Substitutions in a minibinder against a Paramecium MSP domain-containing protein

The target is an MSP domain-containing protein from Paramecium, or possibly one domain of it.

Target sequence: MQLCPQVDDNEPIVLGNVSEEWQFFLEAWKHIPIKYYSLQVGSGITTNRRLLYINPKREGVSYQIKTNMPHLISIKNNSLILSKDEGMYVKFTITPPSTPCKINVKFVIEDIITQLPVEGIEMEINVKNF

Starting binder sequence: QSDEEEFRRLAEELRRRFPGESLGYLGEDSEEEEEAEIQAALGLRRLGVPFAIDESSASEERRLFERLVRVVRRMQ

Predicted structure:
């Protein structure tokens, strides 16, 4: 299982290969706001989640959201068209491996017009046997 | 007292008991309460009350947000 090698808290969780696109965004990561979330899912159990996103800009912006683990995370609404003072749920499906482990997933929210990252999300997914 | 005053009181309690830096809410995807939750979060933003709620959050923090959502529903 390349997405989630271990659950042991004393060992690092190693992601598979990161594309060149994600390497570029990881360098930008240091300069954008990052929100952190943690959640728990059952091993081998597909689950649906939603994350509320509030437009951080003082004007209307069309955002695009991407993940570094598109085989684990299927985002239902990749585009967020938000007016000033508006929010929207990002809805996504998690398809975790059958083996308990911890997975660190990144999401990047970009302004579609400028193609610049605006915010990042780091999500710790704890895959457990229930 | 008015619903607006109740919302403000609950928002201040949330700020005092669970200080944070950003606005976000991560939960299970259901059809329920979406619009009221969004409006409650926007209300908190307008009052300068940050929050971030996920499965690691305290039960009381989640309950307080749920009370804010109920107030919003009464105002709508």

All structures and changes in binding described here are computational predictions, and none has been confirmed by measurement.

Trial 1 takes the starting design as the template, meaning the best design so far, and makes L26->A in the binder's first strand and E37->R in its second helix. The pair is strongly disfavored by the calculation, which finds no reliable bound arrangement. In the template, L26 lies against target Y37, L39, L51, F92 and M123, while E37 forms a salt bridge with target R50. Alanine removes most of a hydrophobic side chain, and arginine brings like charges together. Either could account for the result.

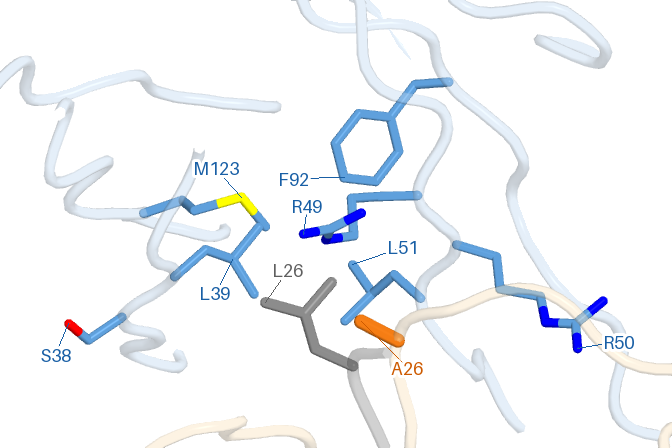
Binder L26->A, with the old side chain in gray, the new one in orange, and target residues including L39, L51, F92 and M123 in blue. Only one of the repeated predictions is pictured each time, with dashes for its possible hydrogen bonds; a bond that most other predictions lack is treated as absent in the text.

Trial 2 combines E28->W in the first strand with I38->W in the second helix, and the modelled interface deteriorates sharply. W28 rests on target R49, which the glutamate only grazes. W38 keeps the isoleucine's contacts with target L52 and G87 but exchanges Y89 for E86. Large rings can find new contacts without improving the overall fit, although the harm cannot be assigned to either tryptophan alone.

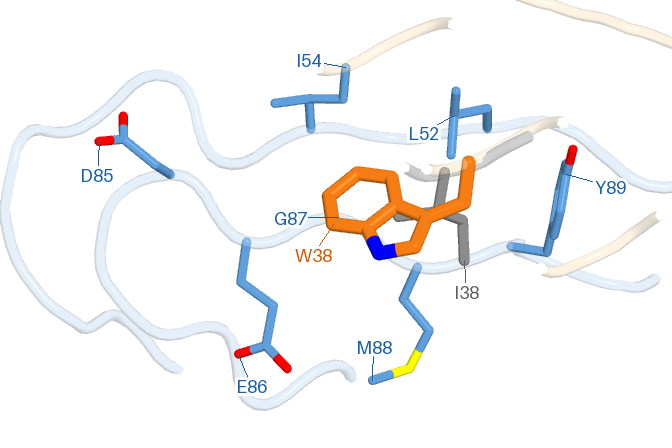
Binder I38->W beside target L52, E86, G87 and Y89.

Trial 3 makes E37->I and I38->Y, neighbors on the second helix. The calculation rates the variant about level with the template, which is retained. I37 gives up the salt bridge to target R50 and a hydrogen bond to target Y89. Y38 preserves the isoleucine's packing and adds hydrogen bonds with target G87 and Y89, so gains and losses may roughly cancel.

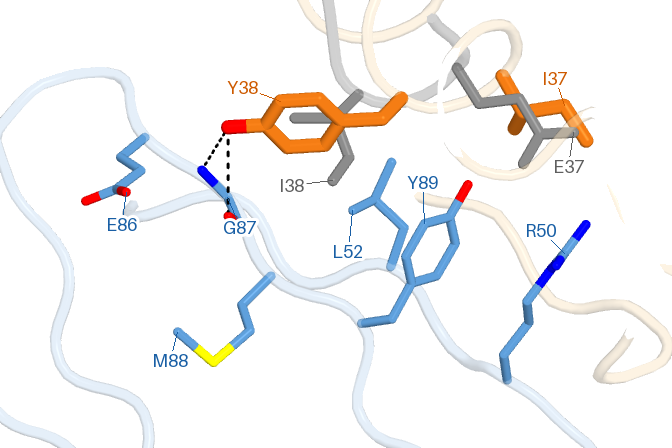
Binder I38->Y and E37->I with target R50, L52, G87 and Y89.

In trial 4, E34->D on the second helix is disfavored by the calculation. The glutamate lies along target R50 and Y89 and forms salt bridges with R50 and K91. Aspartate carries the same charge but is one methylene shorter, and it makes only marginal contact. Binder E33 picks up interactions with target Y89 and K91, apparently without making up for the lost reach.

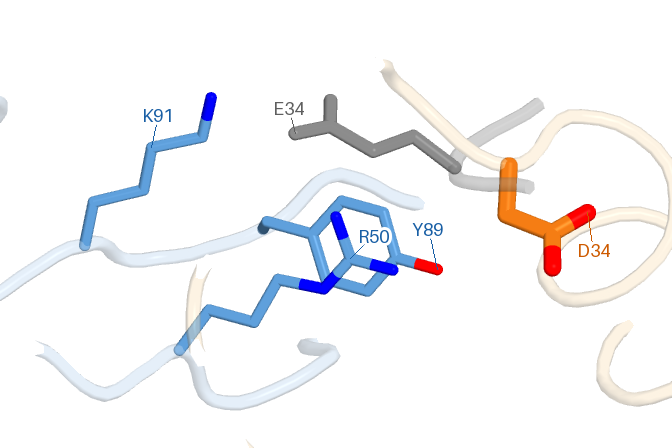
Binder E34->D near target R50, Y89 and K91.

Trial 5 changes the same position with E34->K, and the modelled interface deteriorates greatly. Lysine is long enough to lie against target R50 and Y89, but both salt bridges disappear and a positive charge now sits near two basic target residues. Read alongside the aspartate result, this suggests that the position needs both length and negative charge.

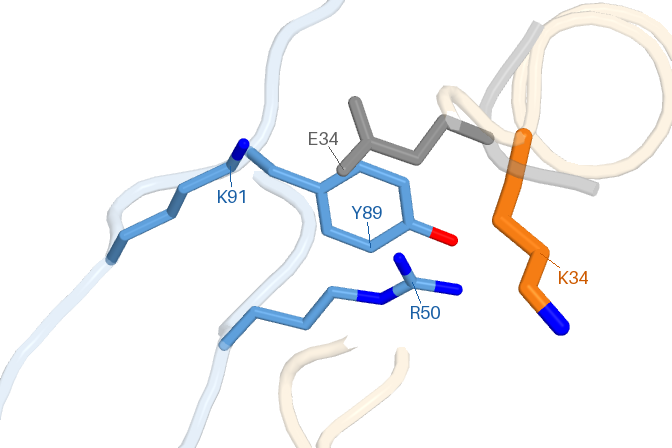
Binder E34->K near target R50, Y89 and K91.

Trial 6 pairs L42->I in the second helix with E55->L in the loop after the second strand. The calculation strongly disfavors them. I42 still meets target I54 but loses D85 and E86. L55 has no lasting contact, whereas glutamate touches target L39, hydrogen-bonds to the Q40 backbone and pairs with R49. Losing these polar links is a plausible cause, though the altered branching at position 42 may contribute.

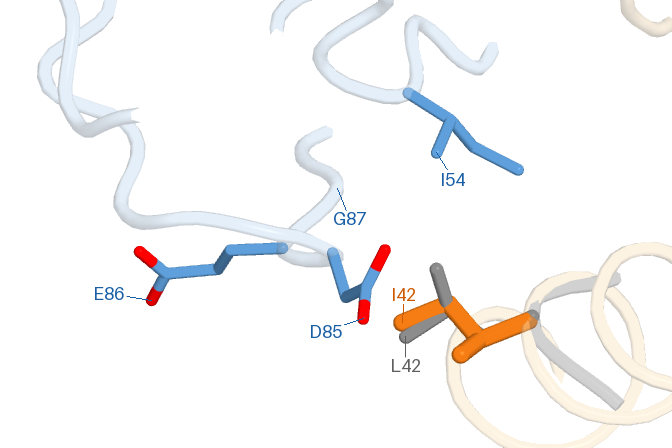
Binder L42->I with target I54, D85 and E86.

With I53->E in the second strand, trial 7 brings a large deterioration of the modelled interface. The isoleucine only brushes target Y37, and the glutamate finds no stable partner. Farther away, binder D29, E32 and E34 each lose an interaction with target R50. One possible reading is that I53 supports the binder's own fold, and a charge there shifts the residues that face the target.

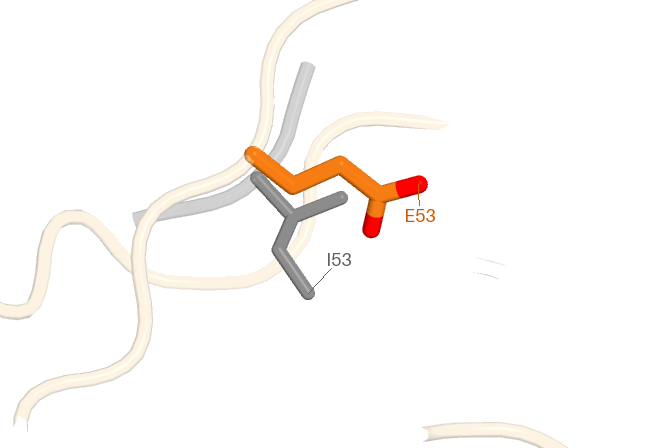
Binder I53->E, with no target residue near enough to be drawn.

Trial 8 tests I53->Q, which is also heavily disfavored by the calculation. Glutamine grazes target Y37 much as isoleucine does, yet binder L23 loses its hydrogen bond to target K35, and binder E34 and D54 lose some packing. Because glutamine is neutral, charge alone cannot explain both results at this position. Loss of hydrophobic support within the binder would fit both.

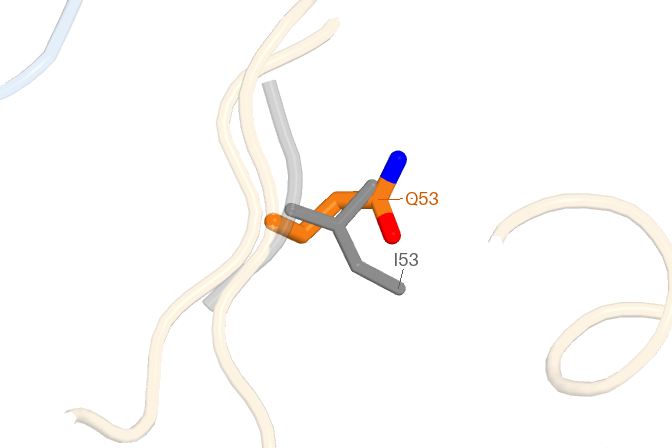
Binder I53->Q, with no target residue close enough to appear.

Trial 9 introduces L26->N in the first strand and D29->E in the following loop. The modelled interface deteriorates severely. N26 leaves the leucine's hydrophobic patch, and E29 keeps neither the aspartate's backbone pairing with target N48 nor its salt bridges to target K76 and K91. Binder L23 and Y25 lose backbone hydrogen bonds too, suggesting that one or both substitutions dislodge the strand.

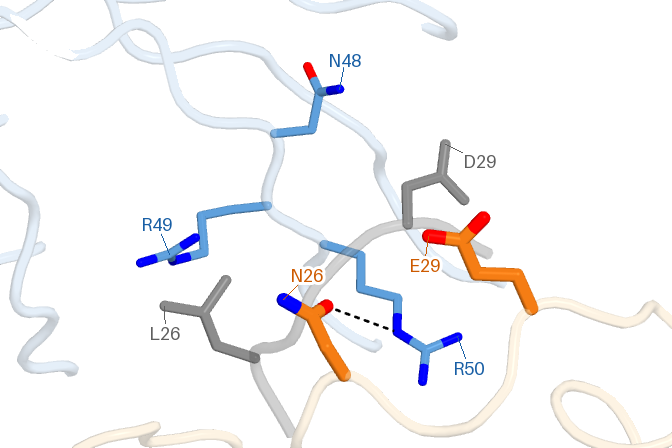
Binder L26->N and D29->E near target N48, R49 and R50, with the old binder laid onto the new pose.

In trial 10, Y25->Q in the first strand and A41->V in the second helix are together strongly disfavored by the calculation. The tyrosine pairs its backbone with target L52 and packs against L52 and Y89, and glutamine keeps none of this. V41 gains contact with target L52, but binder L26 loses target F92. Glutamine has the same backbone groups as tyrosine, so the lost pairing suggests that side chains help hold the strand in position.

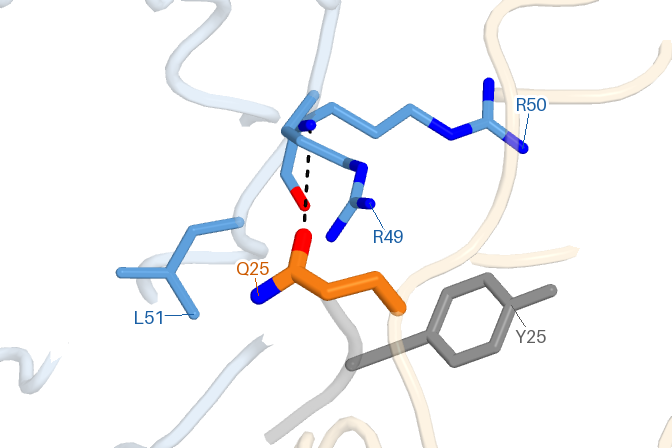
Binder Y25->Q near target R49, R50 and L51, with the old binder superposed on the new pose.

Trial 11 makes G27->Y in the first strand. The calculation disfavors it by a wide margin and cannot place the binder with confidence. In the template, the glycine forms a backbone hydrogen bond with the backbone of target R50. A large aromatic ring probably has no room where the chains come this close.

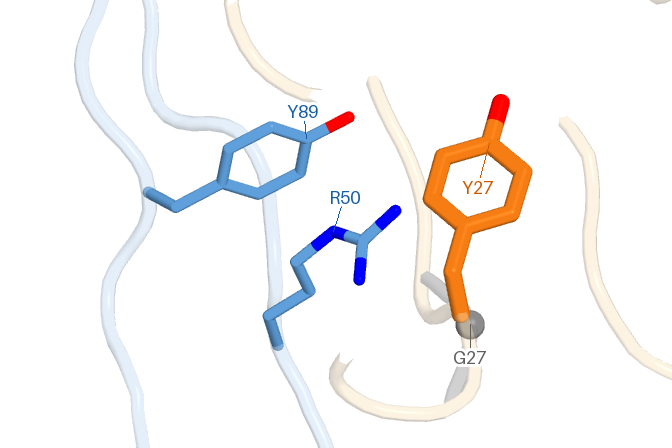
Binder G27->Y beside target R50 and Y89.

Trial 12 alters two loop positions with S22->T and E55->W, and the modelled interface deteriorates markedly. T22 has a looser contact with target K35 than serine does. W55 loses the glutamate's links to target L39, Q40 and R49, and neighboring binder D54 loses interactions with target Y37 and S38. As in trial 6, a hydrophobic residue fails to take over the glutamate's contacts, although neither trial isolates that effect.

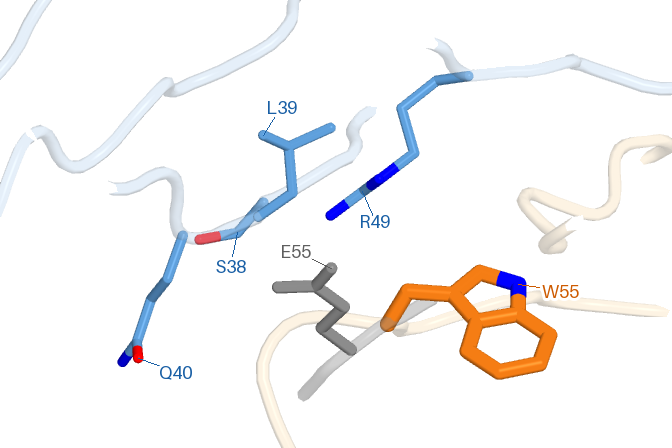
Binder E55->W with target S38, L39, Q40 and R49.

In trial 13, L23->P in the first strand is disfavored by the calculation. The backbone hydrogen bond to target K35 survives, but packing against target I54 is lost, as is the contact between binder S22 and target K35. Proline restricts backbone geometry and often suits strands poorly, so the cost may lie in local distortion more than in the missing leucine.

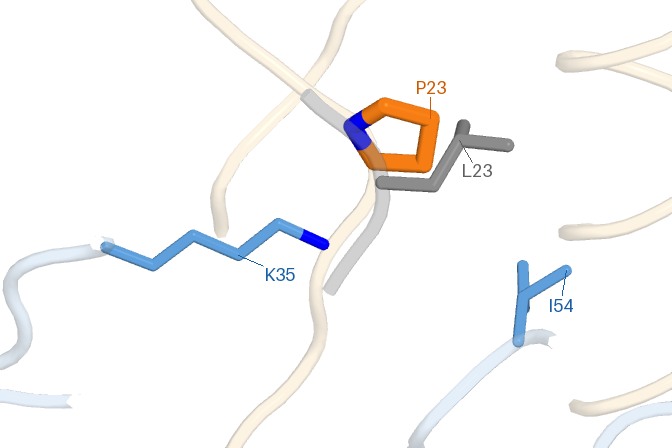
Binder L23->P with target K35 and I54.

Trial 14 makes A52->L in the second strand, and the modelled interface improves. Alanine has no consistent contact with the target, whereas leucine reaches target K35 and Y37. An aromatic ring and the hydrocarbon stem of a lysine both offer suitable surfaces for a nonpolar side chain. Binder E55 also gains backbone pairing with target S38, suggesting that this stretch settles more closely. The A52->L variant becomes the template.

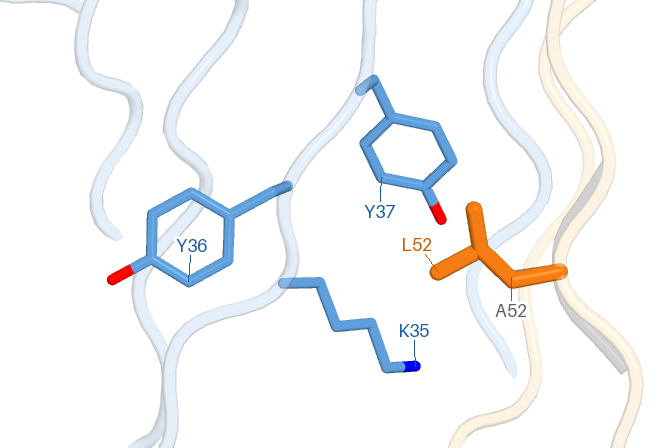
Binder A52->L beside target K35, Y36 and Y37.

Trial 15 adds Y25->F in the first strand and A41->H in the second helix to this template. The calculation disfavors the combination. F25 retains the tyrosine's backbone pairing and packing, and H41 presses against target L52 and I54, which alanine scarcely reaches. However, binder E34 loses packing with target R50, and binder L42 with target E86. The histidine may nudge the helix, but the contacts do not settle whether its bulk or the missing hydroxyl is responsible.

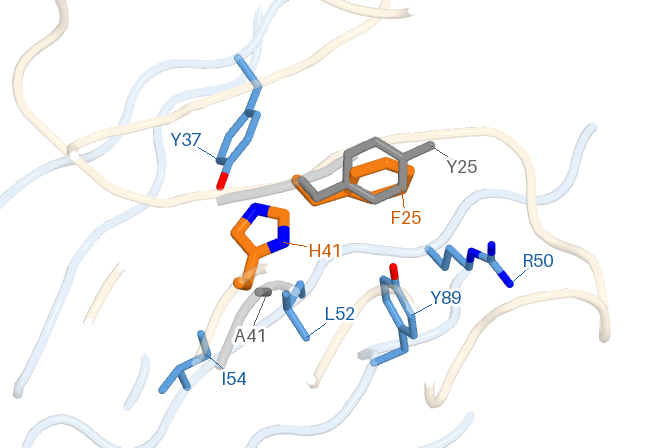
Binder Y25->F and A41->H with target R50, L52, I54 and Y89.

Trial 16 brings together E34->K and L42->I on the second helix, and the modelled interface deteriorates steeply. K34 keeps only its contact with target Y89, forfeiting the salt bridges to target R50 and K91. I42 still touches target I54 and E86 but not D85. The result agrees with trial 5, where the charge reversal alone causes a large predicted loss.

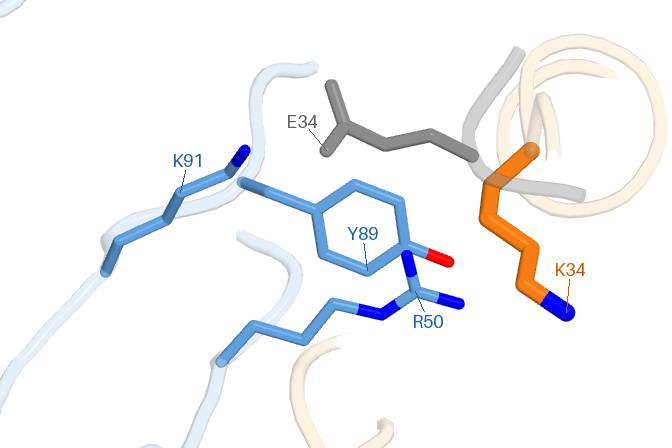
Binder E34->K alongside target R50, Y89 and K91.

Trial 17 places E32->Q in the loop before the second helix. The modelled interface is essentially unchanged, and the template stays. Both residues hydrogen-bond to target R50 through their backbone, which probably explains why the charge is dispensable here. Nearby glutamates such as binder E32 and E34 can thus play quite different roles.

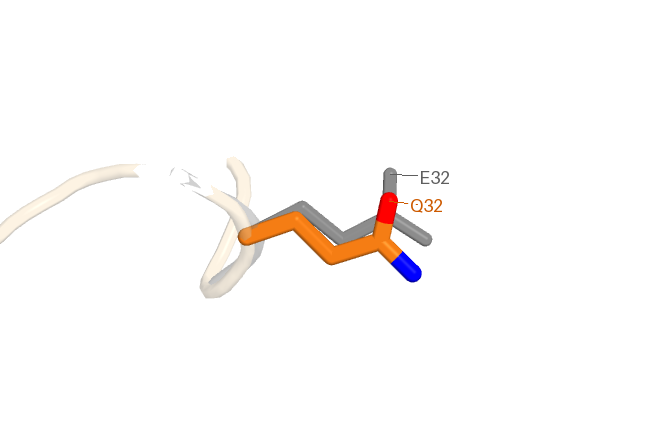
Binder E32->Q, with no target residue near enough to be shown.

Trial 18 combines L26->E in the first strand with S56->D in the loop after the second strand. The pair is strongly disfavored by the calculation, and no dependable complex emerges. The serine makes only glancing contact with target S38, while the leucine occupies a hydrophobic patch where burying a carboxylate should be costly. L26->E is therefore the likelier cause, though it is not tested alone.

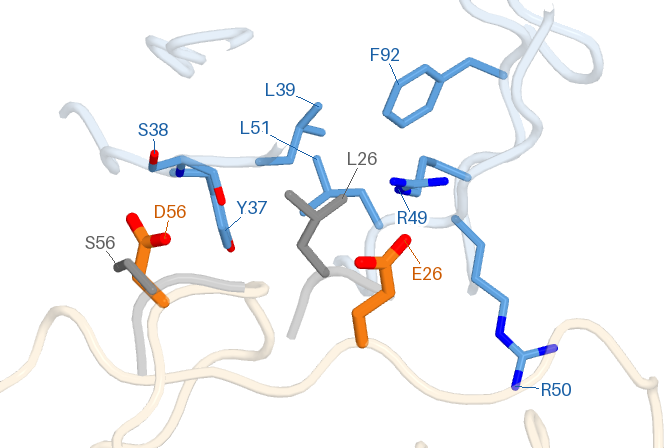
Binder L26->E and S56->D near target Y37, S38, L39, L51 and F92, with the variant laid onto the template's pose.

Trial 19 makes L23->T and G27->A, both in the first strand. The calculation favors the pair, and both are carried forward. T23 keeps the backbone hydrogen bond to target K35 while giving up packing on target I54, and A27 keeps the backbone pairing with target R50. Relative to the template, binder D29 gains a salt bridge to target K91, one also seen in the starting design. These contacts explain the gain only in part. Threonine suits strands and alanine is less flexible than glycine, so a steadier strand is possible, but neither substitution can be credited alone.

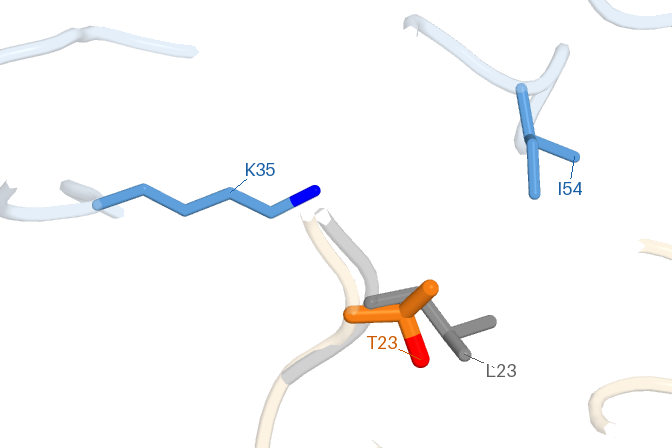
Binder L23->T with target K35 and I54.

The best design overall carries L23->T, G27->A and A52->L. It is strongly favored by the calculation over the starting design, and its interface is predicted with confidence.

Final binder sequence: QSDEEEFRRLAEELRRRFPGESTGYLAEDSEEEEEAEIQAALGLRRLGVPFLIDESSASEERRLFERLVRVVRRMQ

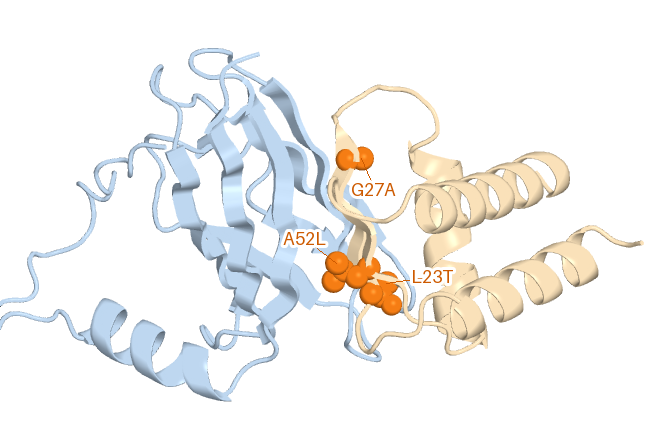
The whole final complex, with the target in pale blue, the binder in pale orange, and the side chains from L23->T, G27->A and A52->L as orange spheres.

Against this target, the predictions favor a binder whose first strand and following loop pair with the backbone of target L52, R50 and N48, through binder positions 25, 27 and 29. The preferred strand has tyrosine at 25, a hydrophobic leucine at 26 for the patch around target L39, L51 and F92, and a small residue at 27, with alanine favored in company with threonine at 23. On the second strand, leucine at binder position 52 extends the packing to target K35 and Y37, and isoleucine at 53 appears important despite making little target contact.

Around this core, the predictions favor acidic side chains that reach the target's basic ones: binder D29 for target K76 and K91, binder E34 for target R50 and K91, and binder E55 for target R49. The evidence is cleanest for E34, where both length and charge seem to matter. Binder I38 and L42 supply nonpolar packing from the helix. There is latitude at binder position 32, which accepts glutamine, and at 37 and 38, which accept isoleucine and tyrosine together.

The calculations argue against binder designs with proline at 23, a bulky ring at 27, a shorter or positive side chain at 34, or a polar one at 53. With less certainty, because the substitutions come in pairs, they also argue against a small or polar residue at 26 and a hydrophobic one at 55.